# Tuning a helical minibinder against a bacterial tRNA methyltransferase

The target is a bacterial tRNA (cytidine(34)-2'-O)-methyltransferase: MAFKIVLVEPQIPPNTGNIGRLCIATKSELHLVEPLGFDITEKAVRRAGLDYWKHINLTIHPSYAAFREAVGADARLFFFTKFATTTLYETKFQKDDYLVFGKETTGLPPEVHANEPKDRLLRVPMPGQDIVRSLNLAGTAHVAIYEALRQTEFNA

The starting design is a 66-residue minibinder: GVEDLTESGKRLHDYGAAILSLVEYQKDSPAKQRKHLRNFARYAAAEIRAGRISRAEFAAIIRLLL

Structure prediction before any mutation:
């Protein structure tokens, strides 16, 4: 498995569906942390990933606390937030790293990363942020996973 | 119905519904199905052990899911 993609409280069905397809394409795990803003059987999620869902390595966690309890003590977690001072390009990724993303509306709840080291909080830089305040969740996940893949699989 | 559950009960019910949907999506993979059901059972047992969900409420949740 390349990486472990974590969506904390995702709200928009097509974003989760598209990220599910991305996880299959990159041989990554998908973790969804409740509450979800949609039913996973919703047509919009199904349209984006209908035939892919049978292949996906997916785990649904009832809460972030349950997710963290399930994660091993030695696991490396990276939290994507636009408020981070470190970019993803300044970080060395490894196979099995957790890449953690928040809800489309407000991002990660602060308590999710409150006790994490600052170098585990990452942003995707936005040169045009004077006009556009955030990237789409699925777009952000694609950028993050492919930078991590560039470092670990494609950069031989 | 679901509106009568405690907050912990609502979380378990919603989690169970998501698990059952995923089990249906992966009906050709018994190993994945067992993993999902095991995760549900583990979480439910922990909630009952902690006293956050009574055995009576758990039975009610199962009836709502099935």
């Amino acid at each position: 498995m390349a990486f472990k993609i974590v969506l904390v409280e995702p709200q928009i069905p097509p974003n989760t569906g598209n990220i599910g397809r991305l996880c299959i394409a990159t041989k990554s795990e998908l973790h969804l942390v409740e509450p979800l803003g949609f039913d996973i059987t919703e047509k919009a999620v199904r349209r984006a990933g209908l035939d892919y869902w049978k292949h996906i390595n997916l785990t649904i966690h009832p809460s972030y606390a349950a997710f963290r309890e399930a994660v091993g003590a030695d696991a490396r977690l990276f939290f994507f937030t636009k408020f981070a001072t470190t970019t993803l390009y300044e970080t060395k990724f490894q196979k099995d790293d957790y890449l953690v993303f928040g809800k489309e509306t407000t991002g990660l709840p602060p308590e999710v990363h409150a006790n994490e080291p600052k170098d585990r909080l990452l942003r995707v830089p936005m040169p045009g942020q004077d006009i556009v305040r955030s990237l789409n969740l699925a777009g952000t996940a694609h950028v993050a996973i492919y930078e991590a893949l560039r470092q670990t699989e494609f950069n031989a | 119905g679901v509106e009568d559950l405690t907050e912990s009960g609502k979380r378990l019910h919603d989690y169970g519904a998501a698990i059952l949907s995923l089990v249906e999506y992966q009906k050709d993979s018994p190993a994945k199905q067992r993993k999902h059901l095991r995760n549900f059972a583990r979480y439910a047992a922990a909630e009952i052990r902690a006293g956050r969900i009574s055995r009576a409420e758990f039975a009610a949740i199962i009836r709502l899911l099935l």

The site centers on a target strand running from Leu58 to His61, followed by Pro62. Nearby lie a helical stretch carrying Trp53, Lys54 and His55, and loops bearing Glu34 and Ile40. The binder meets this surface with its first two helices, and every mutation below is in the binder. The structures and binding outcomes are all predictions, with no experimental measurements behind them.

## Ala18→Met

Ala18, in helix 1, only grazes target Glu34, Ile40 and Ile60. What happens with a longer methionine?

The mutant is expected to be a weaker binder. It has no reliable modelled pose, so crowding at this spot is only a plausible guess.

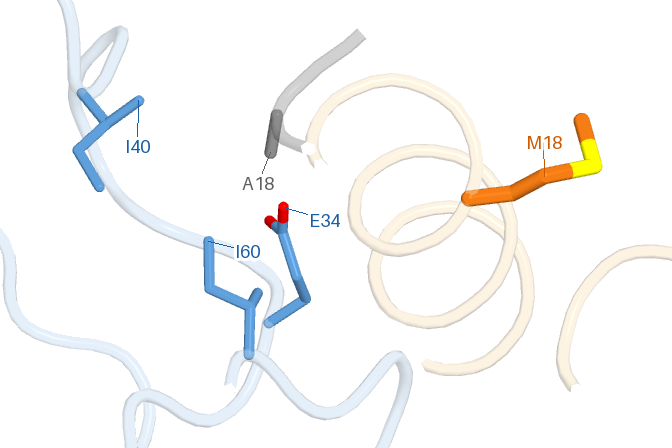
Ala18→Met is overlaid on the earlier pose, with the old side chain gray, the new one orange, and target Glu34, Ile40 and Ile60 blue. In every panel, a dashed line is a polar contact in that particular model; the discussion ignores those that don't recur across predictions.

## Asp14→Thr/Tyr43→Ala

Asp14 in helix 1 lightly touches target Glu34, while Tyr43 in helix 2 rests on target Pro62. How do threonine and alanine fare in their places?

The calculation disfavors the pair and cannot place the binder with confidence. Losing the ring against proline may matter, but the two effects cannot be separated.

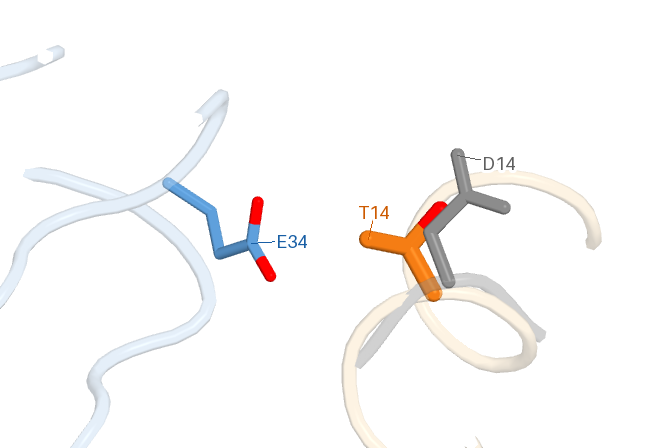
Asp14→Thr is overlaid on the earlier pose beside target Glu34.

## Tyr43→Gln

What if Tyr43 alone changes, offering target Pro62 a glutamine?

This mutation is predicted to weaken binding. No dependable pose emerges, but aromatic rings often stack well on proline, and a flexible amide is probably a poor substitute.

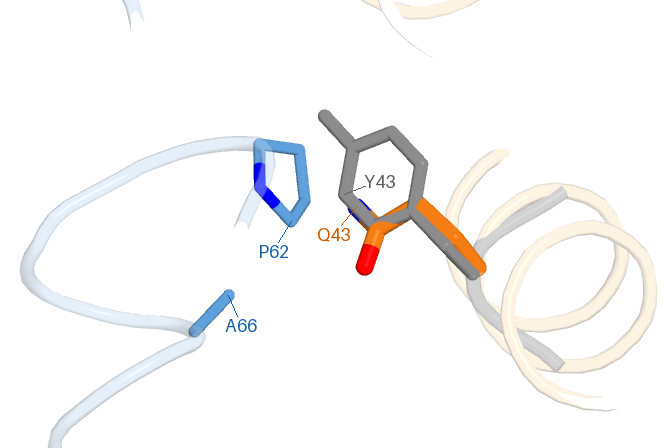
Tyr43→Gln is laid onto the earlier pose near target Pro62 and Ala66.

## Tyr15→Asp/His36→Phe

Tyr15 in helix 1 hydrogen-bonds to the backbone of target Ile60 and lies against Ile60, His61 and Pro62. His36 in helix 2 just brushes target Leu58. What follows from trading them for aspartate and phenylalanine?

The mutant is inferior by the score, and its placement is uncertain. Aspartate probably cannot match tyrosine's reach or packing, although Phe36 may share the blame.

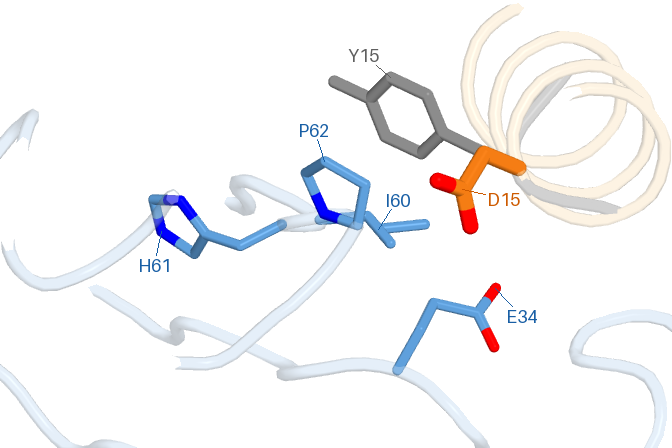
Tyr15→Asp is overlaid on the earlier pose with target Glu34, Ile60, His61 and Pro62.

## Leu22→Tyr

Leu22 in helix 1 sits against target Leu58 and Ile60. Does tyrosine suit this nonpolar patch?

It is predicted to destabilize the complex. Without a trustworthy pose, one can only infer that a long, rigid side chain with a polar tip fits poorly here.

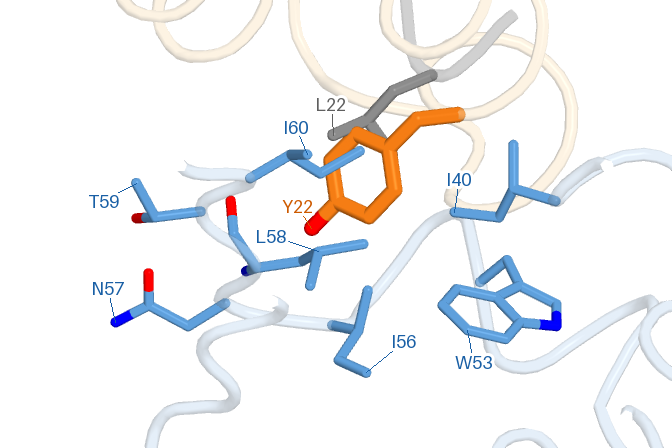
Leu22→Tyr is laid onto the earlier pose among target residues including Ile40, Trp53, Leu58 and Ile60.

## Ala18→Phe/Leu22→Phe

Ala18 skims target Glu34, Ile40 and Ile60, and Leu22, a helical turn away, meets target Leu58 and Ile60. What does phenylalanine at both positions do?

The calculation disfavors it, so the starting design remains the current lead. No convincing bound arrangement is found. Excess bulk at position 18 would agree with the methionine result, but neither mutation is isolated.

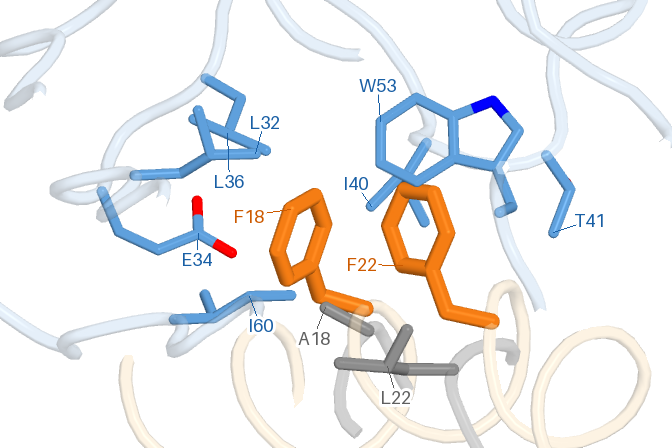
Ala18→Phe/Leu22→Phe is overlaid on the earlier pose near target Glu34, Ile40, Trp53 and Ile60.

## Tyr25→Ile

Tyr25 in helix 1 contacts target Thr41, Arg46 and Trp53. How does the smaller, branched isoleucine compare?

This mutant is expected to be a far stronger binder, and it becomes the current lead. Ile25 keeps only the Trp53 contact, while binder Arg11 now leans on target Pro62. A compact nonpolar group beside the tryptophan may let the whole helix settle better.

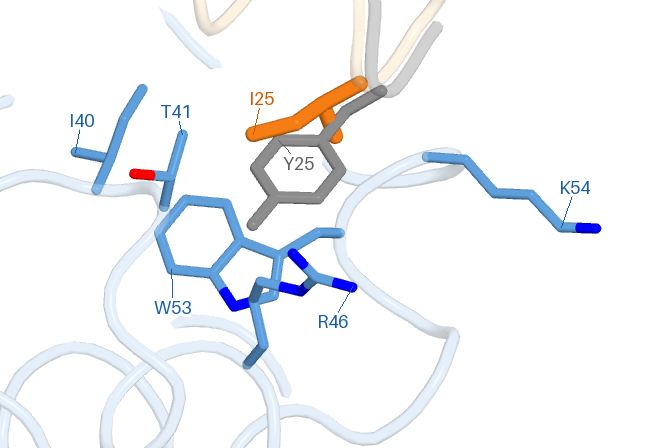
Tyr25→Ile is shown with target Ile40, Thr41, Arg46, Trp53 and Lys54.

## Asp14→Arg/Ala18→Ser

In the current lead, Asp14 and Ala18 both make glancing contact with target Glu34, and Ala18 also with target Ile60. What do arginine and serine make of these surroundings?

Together they are predicted to strengthen binding, and both are carried forward. Arg14 forms a salt bridge with target Glu34, lies along Glu34 and Pro35, and hydrogen-bonds to the Pro62 backbone. Ser18 hydrogen-bonds to the same glutamate and touches Ile60. Giving this acid a positive neighbor and a small donor probably helps, though neither mutation can claim the gain alone.

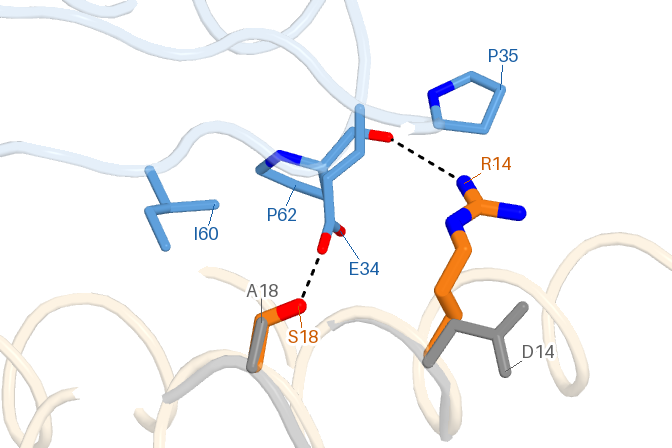
Asp14→Arg/Ala18→Ser is shown with target Glu34, Pro35, Ile60 and Pro62.

## Ser21→Ala

Ser21 in helix 1 rests against target Ile40. Does removing its hydroxyl matter?

The mutant is superior by the score, so Ala21 joins the current lead. The contact with Ile40 persists, and a methyl group likely suits that hydrocarbon neighbor better than a hydroxyl does.

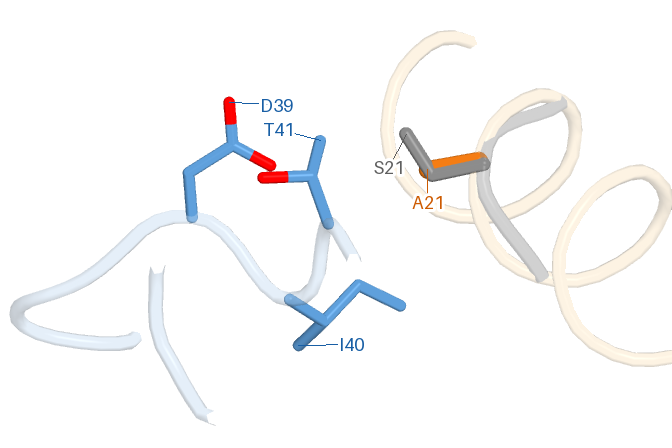
Ser21→Ala appears beside target Asp39, Ile40 and Thr41.

## Tyr15→Phe

Tyr15 covers target Ile60, His61 and Pro62 and hydrogen-bonds to the Ile60 backbone. Does removing this hydroxyl matter?

The mutation is predicted to weaken binding greatly, and no reliable pose remains. Phenylalanine keeps the ring but cannot make the side-chain hydrogen bond, which suggests that this bond anchors the binder to the strand.

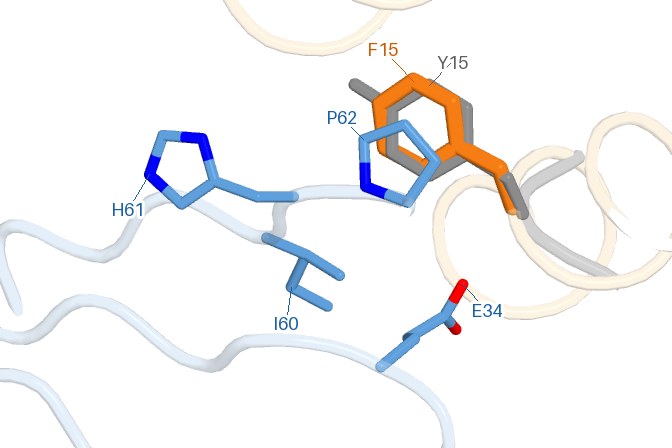
Tyr15→Phe is overlaid on the earlier pose with target Glu34, Ile60, His61 and Pro62.

## Lys32→Asn

Lys32 in helix 2 hydrogen-bonds to the backbone of target Lys54 and His55. What happens with the shorter asparagine?

Predicted binding is about the same, and the current lead keeps lysine. Asn32 makes no lasting target contact, while binder Ile25 picks up target Glu42. The lysine's bonds may contribute little, or the new contact may offset their loss.

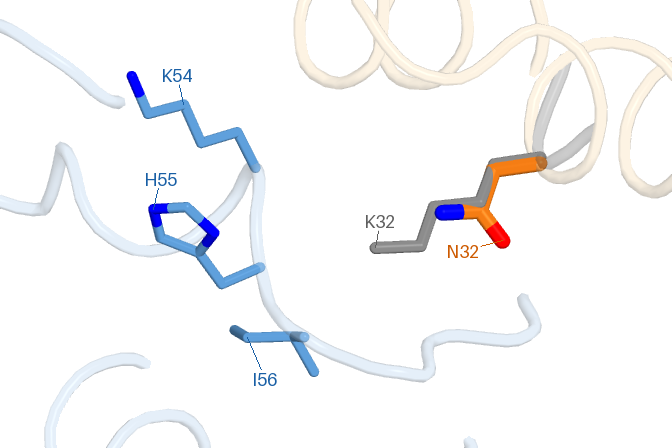
Lys32→Asn is shown near target Lys54, His55 and Ile56.

## Ser18→Thr/Lys32→Arg

Ser18 bonds to target Glu34 and touches Ile60, while Lys32 reaches the target backbone at Lys54 and His55. How do their chemical relatives, threonine and arginine, perform?

The calculation strongly disfavors the pair. Both keep those interactions, and Arg32 adds packing against His55, but binder Ala21 loses target Ile40. Threonine's extra methyl might nudge the helix away, yet the contacts do not clearly explain so large a drop, and arginine could contribute.

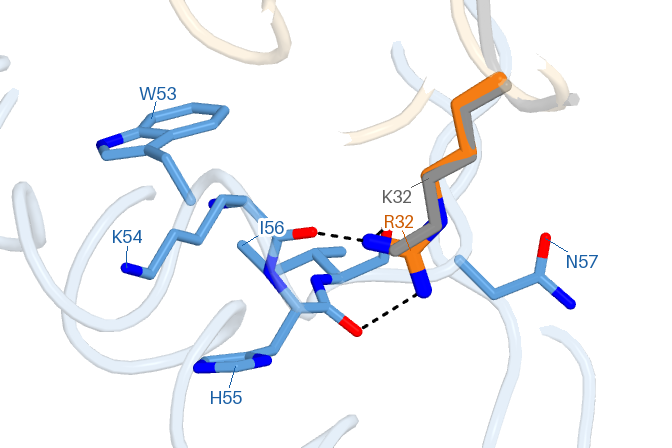
Lys32→Arg is shown with the target stretch from Trp53 to Asn57.

## Ile25→His

In the current lead, Ile25 nestles against target Ile40 and Trp53. What does histidine do there?

It is predicted to destabilize the complex. His25 contacts target Thr41 and Arg46 instead, and binder Gln26 loses its hydrogen bonds to the backbone of target Trp53 and Ile56, along with its Lys54 contact. Tyrosine also reaches Thr41 and Arg46, so rings here may lean in a less useful direction.

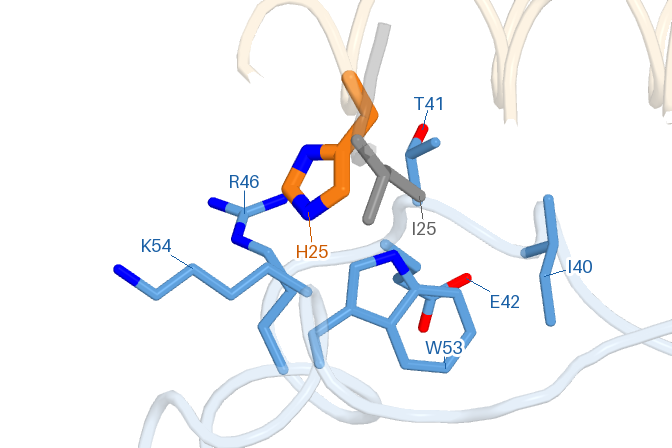
Ile25→His appears among target residues including Ile40, Thr41, Arg46 and Trp53.

## Leu22→Met

Leu22 now touches target Ile40, Leu58 and Ile60. How does an unbranched methionine compare?

The score is essentially unchanged, and leucine stays. Met22 keeps these partners and adds target Trp53, but binder Arg14 and Lys32 lose their hydrogen bonds to the target backbone. The gain and losses may cancel.

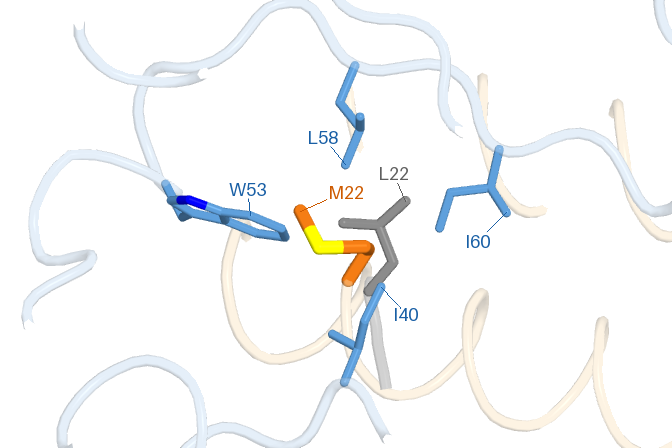
Leu22→Met is shown with target Ile40, Trp53, Leu58 and Ile60.

## Ala21→Leu

Ala21 presents its methyl group to target Ile40. What comes of a larger nonpolar side chain?

The mutant is expected to be a much weaker binder. It adopts a different pose, in which Leu21 contacts target Pro13, Thr16, Phe38 and Ile40. The previous arrangement probably has no room for leucine.

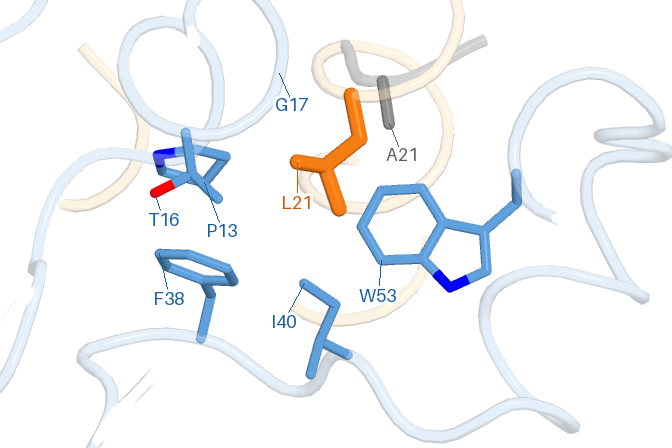
Ala21→Leu is shown with the old binder laid onto the new pose, near target Pro13, Thr16, Phe38 and Ile40.

## Arg14→Gly/Leu22→Phe

Arg14 engages target Glu34, Pro35 and the Pro62 backbone, while Leu22 meets target Ile40, Leu58 and Ile60. How do glycine and phenylalanine fare?

This mutant is inferior by the score. Gly14 scarcely reaches Glu34, whereas Phe22 retains leucine's partners and adds target Trp53. Elsewhere, binder His36 gains target Leu58 and binder Tyr43 loses target Ala66. The missing salt bridge and glycine's low helix propensity are plausible causes, but the effect of Phe22 alone is unknown.

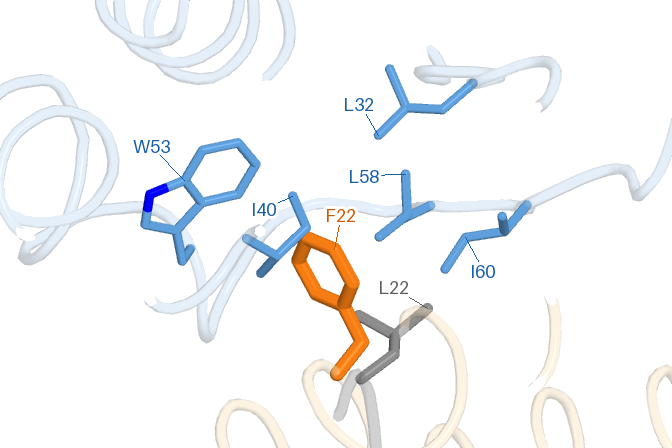
Leu22→Phe is shown with target Leu32, Ile40, Trp53, Leu58 and Ile60.

## Asp14→Arg/Ala18→Ser/Ser21→Ala/Tyr25→Ile

The best design of the series carries these four mutations. It has a confidently modelled interface and is expected to be a far stronger binder than the starting design.

Its sequence is: GVEDLTESGKRLHRYGASILALVEIQKDSPAKQRKHLRNFARYAAAEIRAGRISRAEFAAIIRLLL

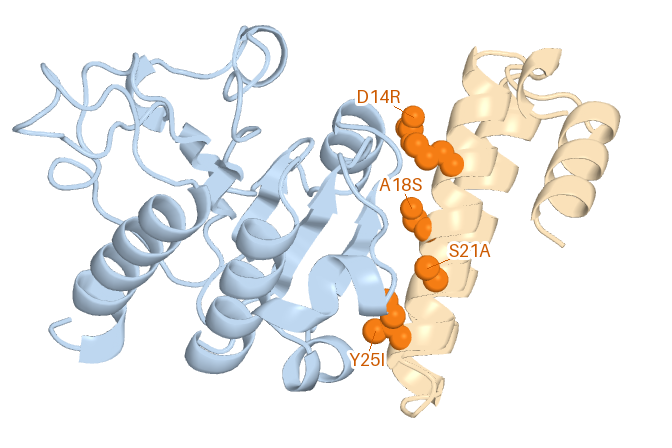
The whole final complex is shown with the target pale blue, the binder pale orange, and side chains that differ from the start as orange spheres.

## What this target wants from a binder

The predictions favor an interface carried mainly by helix 1. Binder Tyr15 appears to need its hydroxyl for the backbone of target Ile60. Arg14 and Ser18 are favored as a pair, supplying a positive charge and a small hydrogen-bond donor around target Glu34.

Against the nonpolar surface of target Ile40, Trp53, Leu58 and Ile60, the calculation prefers closely sized side chains: alanine at binder position 21, leucine or methionine at 22, and isoleucine at 25. In helix 2, tyrosine is favored over glutamine at position 43, against target Pro62, while Lys32 can give way to asparagine with little predicted effect. Binder Arg11, Gln26 and Lys35 also contact the target, but no mutant tests them.

The predictions argue against bulk at binder positions 18 and 21, tyrosine at 22, tyrosine or histidine at 25, and loss of either Tyr15 or Tyr43. They favor a close fit over added contacts, and even a conservative substitution can carry a large predicted cost.